Designing a minibinder against HU-beta

The target is the DNA-binding protein HU-beta from Actinomycetes, a member of a family that bends and compacts bacterial DNA.

Target sequence: MNRTELNNAIAAETGVDRDTVSAVLDALDAQLVAAAAAGGEVRWPGLLTLDVTERPSRTGRNPRTGEQMEIPAGKSVRLRPGTRLKSAAR

The starting design is a 70-residue minibinder: GEDDEDTIELDVDAGKFIYENYAKSDNPEDIEEAKQVIAEFAEEQIAAAAKSSPVLKEIAMDIFMKYVLS

Predicted structure:
């Protein structure tokens, strides 16, 4: 199920106009991005957790050439499914 | 382990570093190539979460791209 299919399903379930559903989910997306940028956490009980971790510098590969490159230390974003979502995915 | 297969971990600052190495000019072709390179980088990380749902993968890609391009 992609984003468009999700919008349609929510609109059908709630009776809320499809454009309104889309705008609300766009705002949710923006809030998740903002939380990641701020190094914050989003906890949606049963559904998902978003948090930010720090990773040390490391050797990686230039994706274009395959040559080694040094990747500086920085942030990593983790998305973990909650219990309710994991149960449904069985 | 098995629990790690449902967790998506995206190296967003590494993505930003890679993007900046490719998007050094205002040339639209270079910018488009840089976007493709970082999308492939993110897809490899998302693929490591083989048991993650399609919706979660889509959200993760969107977060990554918006972070890197911001």
């Amino acid at each position: 199920m992609n984003r468009t299919e999700l919008n349609n399903a929510i609109a059908a379930e709630t009776g809320v106009d499809r454009d309104t559903v889309s705008a609300v989910l766009d705002a949710l997306d923006a809030q998740l991005v903002a939380a990641a940028a701020a190094g914050g956490e989003v906890r949606w009980p049963g559904l998902l957790t978003l948090d930010v971790t720090e990773r040390p510098s490391r050797t990686g590969r230039n994706p274009r050439t395959g040559e080694q490159m040094e990747i500086p230390a920085g942030k990593s974003v983790r998305l973990r499914p909650g219990t309710r979502l994991k149960s449904a995915a069985r | 382990g098995e629990d790690d297969e449902d967790t998506i971990e995206l190296d967003v600052d590494a993505g930003k570093f890679i993007y900046e190495n490719y998007a050094k000019s205002d040339n639209p072709e270079d910018i488009e190539e840089a976007k493709q390179v970082i999308a492939e980088f993110a897809e490899e990380q998302i693929a490591a979460a083989a048991k993650s749902s399609p919706v979660l993968k889509e959200i993760a890609m969107d977060i990554f791209m918006k972070y890197v391009l911001s």

The site has three parts. Target residues K75 to L79 offer a strand edge, which pairs with the binder's strand and the start of its first helix. Beside it, target L32, V33, L48, V77 and L79 make a hydrophobic surface facing the binder's third helix, with D29 and the target's N-terminus nearby. An arginine-rich arm, roughly R55 to P72 of the target, meets the binder's strand and first two helices. All structures and binding effects described here are computed predictions, not measurements. Each trial edits the incumbent, the best design so far, and its edits are kept only if the variant scores above it.

Trial 1. I8→M + E33→Y scores far below the incumbent, and the variant cannot be placed on the target with confidence. Before the edits, binder I8 pairs through its backbone with target L79, and binder E33 forms a salt bridge with target R64. Losing a β-branched strand residue or a complementary charge could hurt, but the two effects cannot be separated.

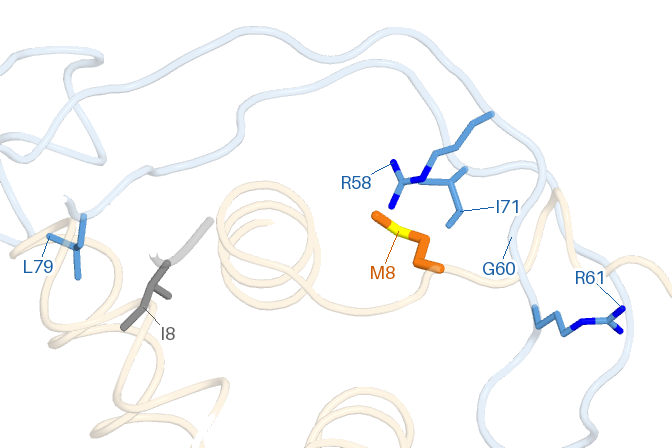
I8→M laid onto the earlier pose near target R58, I71 and L79, with the old side chain gray, the new one orange and target residues blue. Here and below, any dashes link polar atoms that lie close in one sampled model; the description keeps to bonds found in a majority of the models.

Trial 2. I8→V + Y22→T scores level with the incumbent. Valine, β-branched like isoleucine, keeps the backbone hydrogen bond to target L79. Binder T22 gives up the tyrosine's hydrogen bond to target N62 but lies against P63 and R64, with a backbone hydrogen bond to the latter, in what looks like an even exchange.

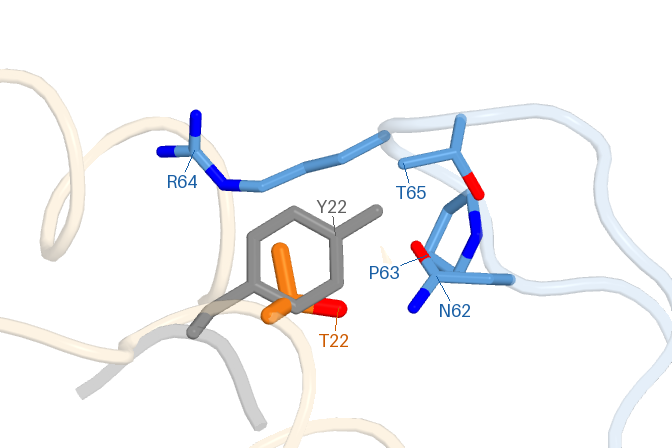
Y22→T beside target N62, P63 and R64.

Trial 3. Q36→E + V55→L is expected to leave affinity about unchanged. Binder position 36, previously without a stable partner, gains a salt bridge to target R64, while position 55 trades packing against target M1 for a glancing contact with L6. An added charge pair need not pay, perhaps because both partners are already well solvated.

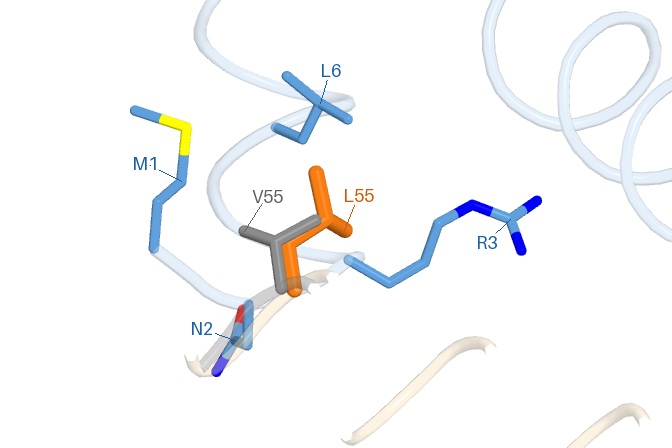
V55→L beside target M1, N2, R3 and L6.

Trial 4. D13→V + I59→P is expected to reduce affinity sharply, and no reliable complex emerges. In the incumbent, D13 hydrogen-bonds to the backbone of target K75, while binder I59 only grazes target L32 and L79. Valine removes a polar side chain where the strand pairing ends, and proline probably distorts the third helix. Either could be enough.

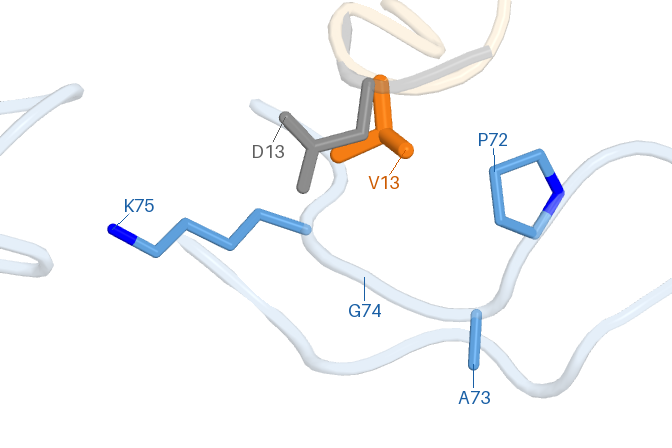
D13→V beside target P72, G74 and K75.

Trial 5. With E58→L + I63→R, the design is expected to be a much weaker binder, and its placement becomes uncertain. Leucine cannot reproduce the side-chain hydrogen bond from binder E58 to the backbone of target R3. Arginine puts a charge where binder I63 meets target V33 and L79, which seems the more damaging chemistry, though the trial does not isolate it.

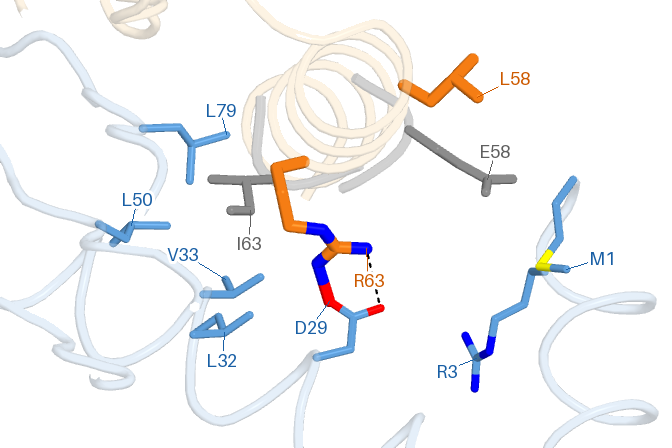
I63→R and E58→L with target R3, D29, L32, V33 and L79.

Trial 6. Y22→W + E33→L scores about the same as the incumbent. The tryptophan rests against target R64, replacing the hydrogen bond to N62, and the leucine loses the salt bridge to R64 without finding another partner. That bridge therefore looks dispensable, and its loss alone is unlikely to explain trial 1.

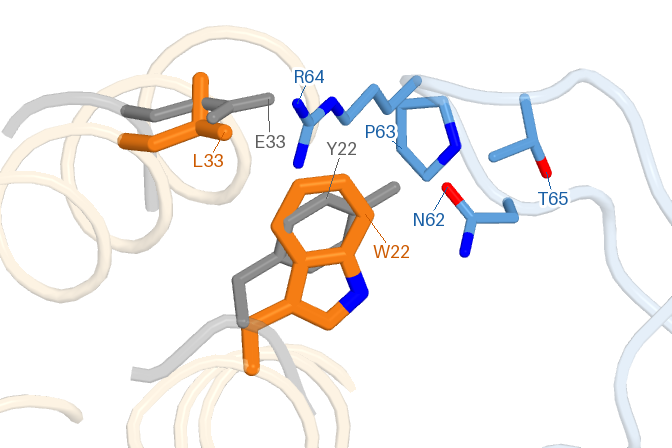
Y22→W and E33→L near target N62, P63 and R64.

Trial 7. D6→E + N27→S makes no appreciable difference to predicted affinity. Binder E6 still touches target P81 and K86, although the salt bridge to K86 goes. Binder position 27 has no lasting contact as either residue. Both loop positions appear to tolerate conservative changes.

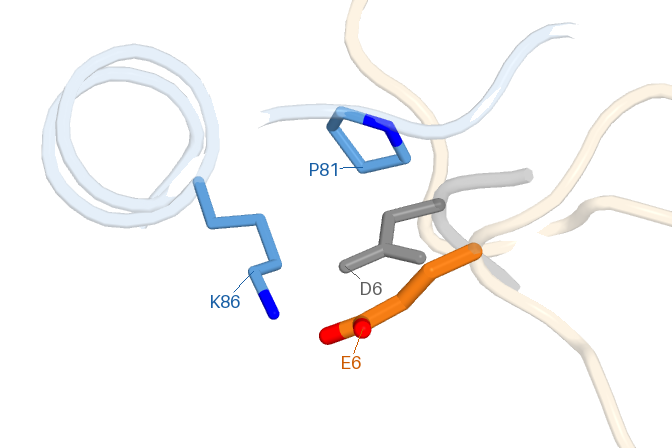
D6→E beside target P81 and K86.

Trial 8. L10→R + Y67→R scores far below the incumbent, with no dependable binding mode. Binder L10 normally pairs with target V77 in the middle of the strand, and binder Y67 lies against target A37. Arginines here bring charge toward nonpolar surface on an already basic protein, a plausible reason for the drop.

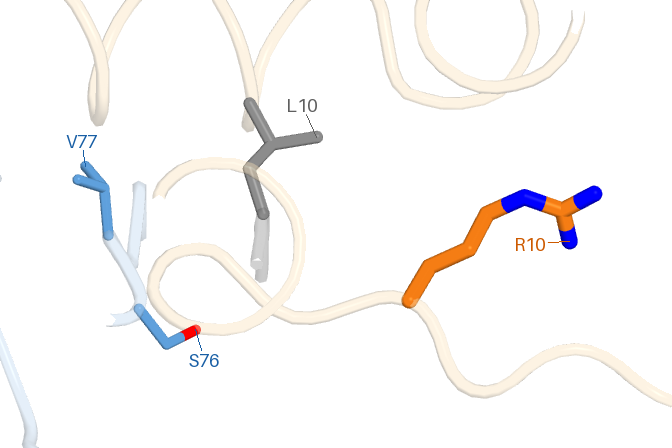
L10→R laid onto the earlier pose beside target S76 and V77.

Trial 9. F17→I + E58→M is expected to enhance affinity, and the variant becomes the incumbent. Binder I17 keeps contact with target P72 but leaves M69, and binder A14 now meets P72 too. Binder M58 exchanges a hydrogen bond to the backbone of target R3 for packing against that residue, while still touching N2. A better nonpolar fit at either location could account for the gain.

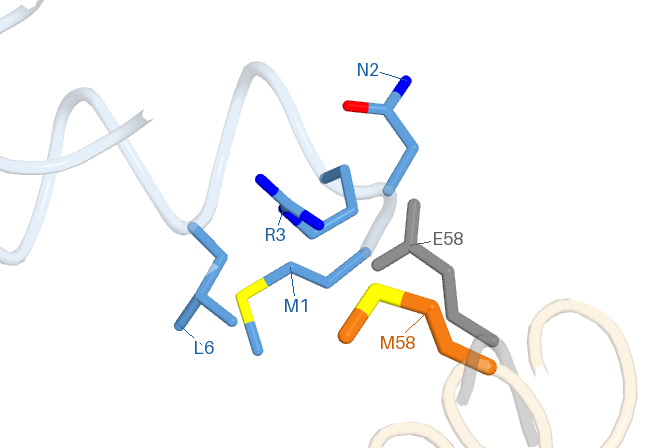
E58→M beside target M1, N2, R3 and L6.

Trial 10. E9→Y + Y22→M scores on a par with the new incumbent. Binder Y9 stays against target R78 but loses the glutamate's salt bridge to R55, and binder M22 drops the hydrogen bond to target N62. Neither polar contact seems essential, although a new hydrogen bond from binder D11 to target S76 may compensate.

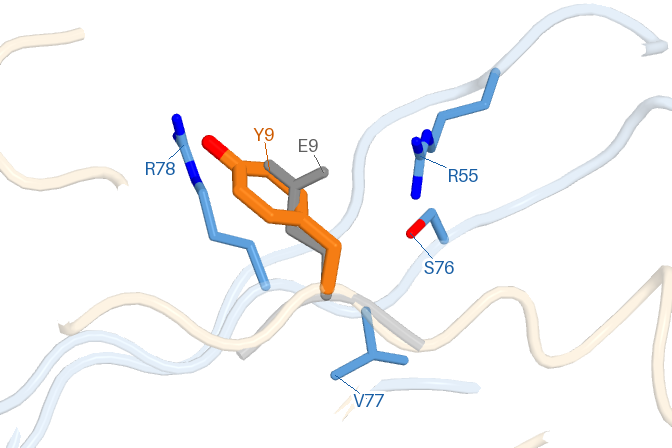
E9→Y with target R55, S76 and R78.

Trial 11. F41→Y + M58→H is expected to give a weaker binder. Where binder F41 sits against target I71, tyrosine only skims the arm, and histidine loses the methionine's contacts with target N2 and R3. Both edits make a packing side chain more polar, and both may contribute.

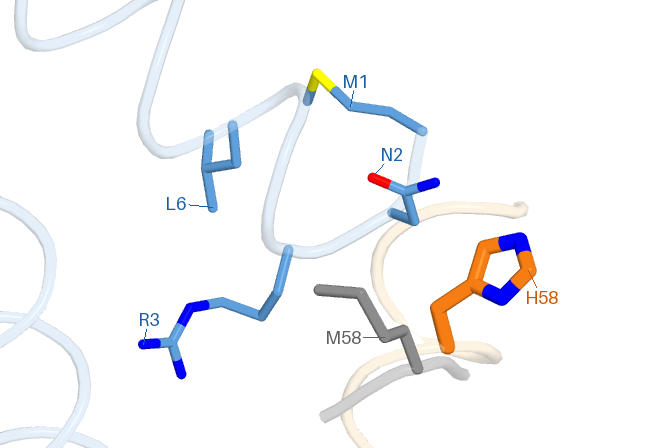
M58→H near target N2, R3 and L6.

Trial 12. D11→Y + E44→K is expected to reduce affinity greatly, and the complex is no longer confidently modelled. In the incumbent, D11 forms salt bridges with target R55 and R58, and binder E44 forms one with target R61. Replacing one acid with a bulky ring and reversing the other's charge probably undoes the electrostatic match to the arm.

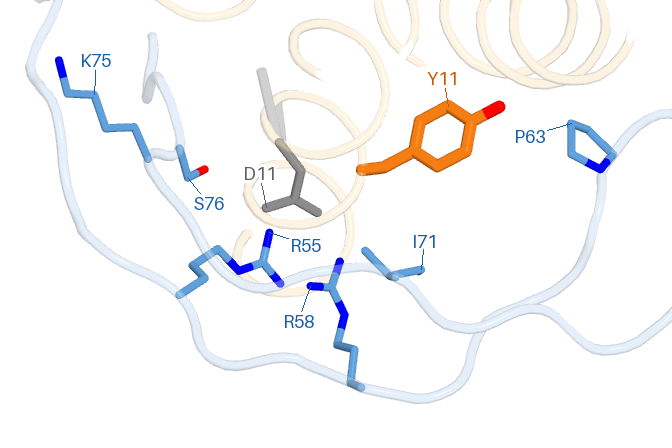
D11→Y laid onto the earlier pose among target R55, R58, I71 and S76.

Trial 13. S53→Y + I59→Q leaves predicted affinity essentially where it is. Both original side chains make only marginal contact. The tyrosine now spreads over target P81, L85, K86 and A89, and the glutamine hydrogen-bonds to target D29 and touches L32. These gains may be offset by lost packing of binder M58 against target R3 and binder I63 against target V33.

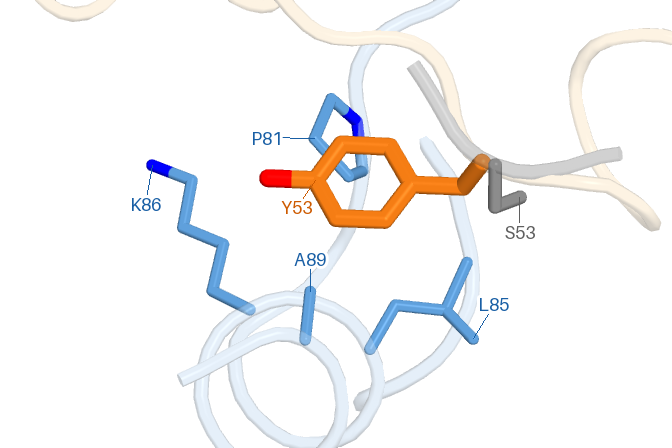
S53→Y with target P81, L85, K86 and A89.

Trial 14. E9→D + L10→K scores far below the incumbent and yields no trustworthy pose. Binder E9 normally engages target R55 and R78, next to the backbone pairing of binder L10 with target V77. Aspartate is a poor strand former, and lysine again puts a charge at position 10. The parallel with trial 8 suggests that this position should stay hydrophobic, though neither trial changes it alone.

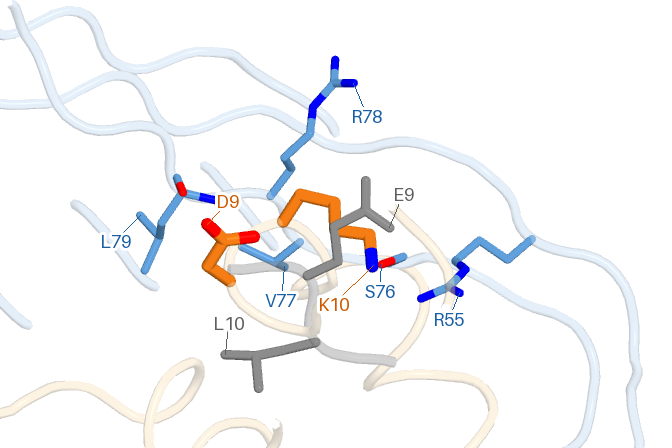
E9→D and L10→K laid onto the earlier pose beside target R55, V77 and R78.

Trial 15. I17→F + E40→D scores level with the incumbent. The restored phenylalanine reaches target M69 and I71 as well as P72, while the shorter acid at binder position 40 loses its hold on target P63 and R64. Reverting position 17 without evident cost hints that M58 matters more in trial 9, but the accompanying edit leaves that open.

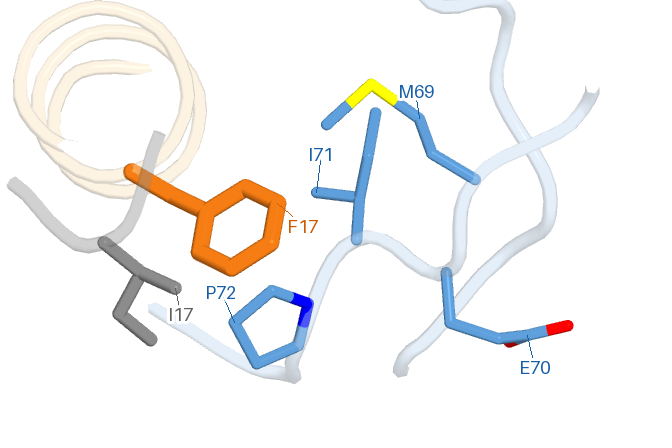
I17→F beside target M69, I71 and P72.

Trial 16. E9→V + K66→R is expected to give a stronger binder, and both edits are carried forward. Binder V9 lies against target R55 and R78, giving up the salt bridge to R55. Binder R66 retains the lysine's salt bridge to target D29 and its contact with V33, and adds A30. Valine's preference for strands and arginine's broader surface are both plausible contributors.

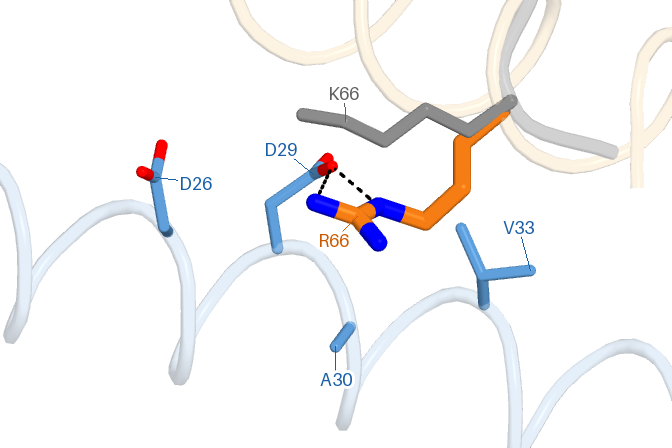
K66→R with target D26, D29, A30 and V33.

Trial 17. V55→L + I63→M scores above the incumbent and replaces it. Binder L55 brushes target M1, L6, L47 and L85, whereas the valine by now has no stable contact. Binder M63 keeps target L32 and V33, shifts from L79 to V77 and adds a backbone hydrogen bond to D29. Flexible methionine may fit this hydrophobic surface better. Since V55→L brings no gain in trial 3, M63 is the likelier cause, although the background and partner edit differ.

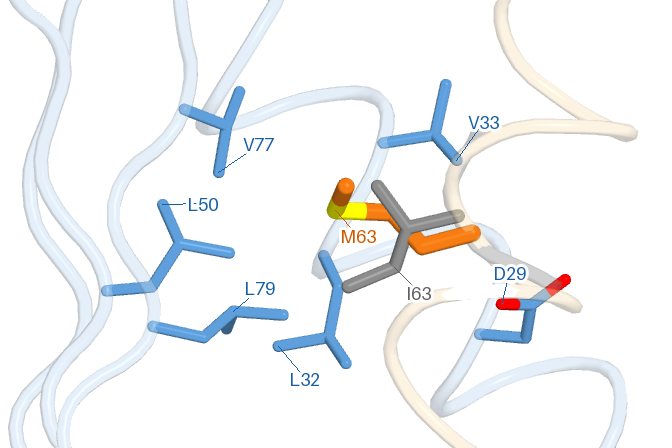
I63→M among target D29, L32, V33, V77 and L79.

Trial 18. Q36→E + L56→T is expected to reduce affinity. Binder position 36 swaps a hydrogen bond and packing with target R64 for a salt bridge. Binder L56 sits against target L48, L79 and P81, which the smaller, more polar threonine scarcely reaches. As Q36→E is tolerated in trial 3, the lost hydrophobic packing is the more probable explanation.

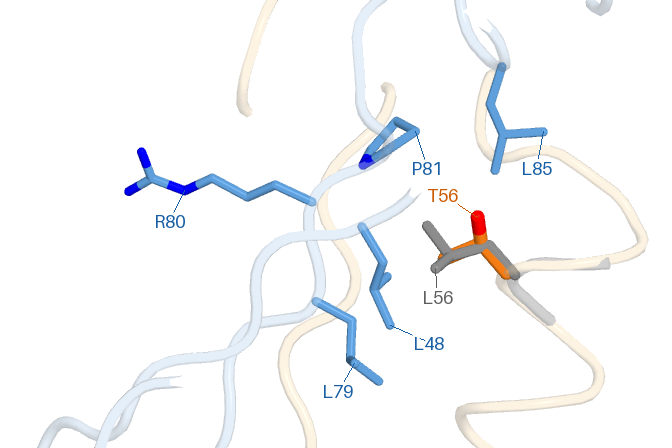
L56→T with target L48, L79, P81 and L85.

Trial 19. D3→E + D6→S scores about even with the incumbent, which stays. Binder position 3 moves from a faint contact with target R80 to a salt bridge with K86, and binder S6 touches target P81 as the aspartate does. The exact placement of charge in this loop seems to matter little.

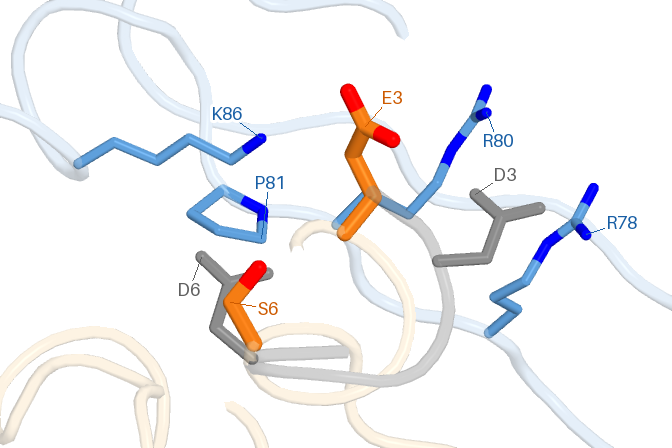
D6→S and D3→E near target R80, P81 and K86.

The best design is the one from trial 17. It carries E9→V + F17→I + V55→L + E58→M + I63→M + K66→R, scores far above the starting design and has a confidently predicted interface.

Final sequence: GEDDEDTIVLDVDAGKIIYENYAKSDNPEDIEEAKQVIAEFAEEQIAAAAKSSPLLKMIAMDMFMRYVLS

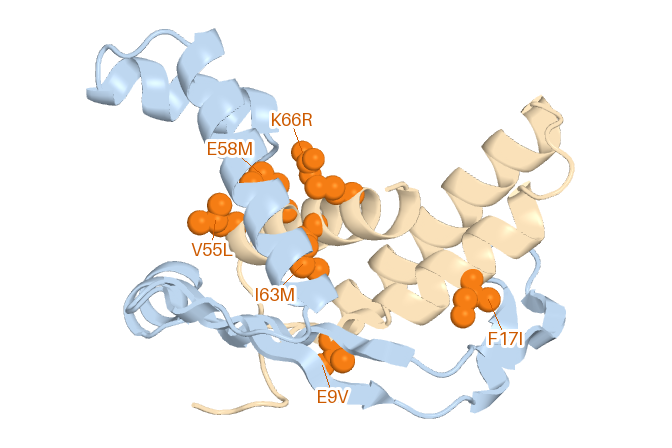
The whole final complex, with the target pale blue, the binder pale orange and side chains that differ from the start as orange spheres.

Against this target, the predictions favor a binder whose residues 8 to 13 pair through their backbone with target K75, V77 and L79. Strand-forming side chains suit the first of these positions: isoleucine or valine at 8, valine at 9 and leucine at 10. Facing the arm, the favored design keeps acids at 11 and 44 for target R55, R58 and R61, and nonpolar residues at 17 and 41 for target P72 and I71.

Along the binder's third helix, the predictions favor leucine at 56 and methionine at 63 against the hydrophobic surface, methionine at 58 against the target's N-terminus, and arginine at 66 beside target D29, with tyrosine retained at 67. Binder positions 3, 6 and 22 are more forgiving, and extra peripheral salt bridges bring no evident gain.

Because the edits come in pairs, preferences at single positions remain inferences. With that caution, the predictions argue against positive charge at binder positions 10, 63 and 67, removing the acids at 11, 13 and 44, proline within the third helix, and more polar replacements for the packing residues F41, L56 and M58.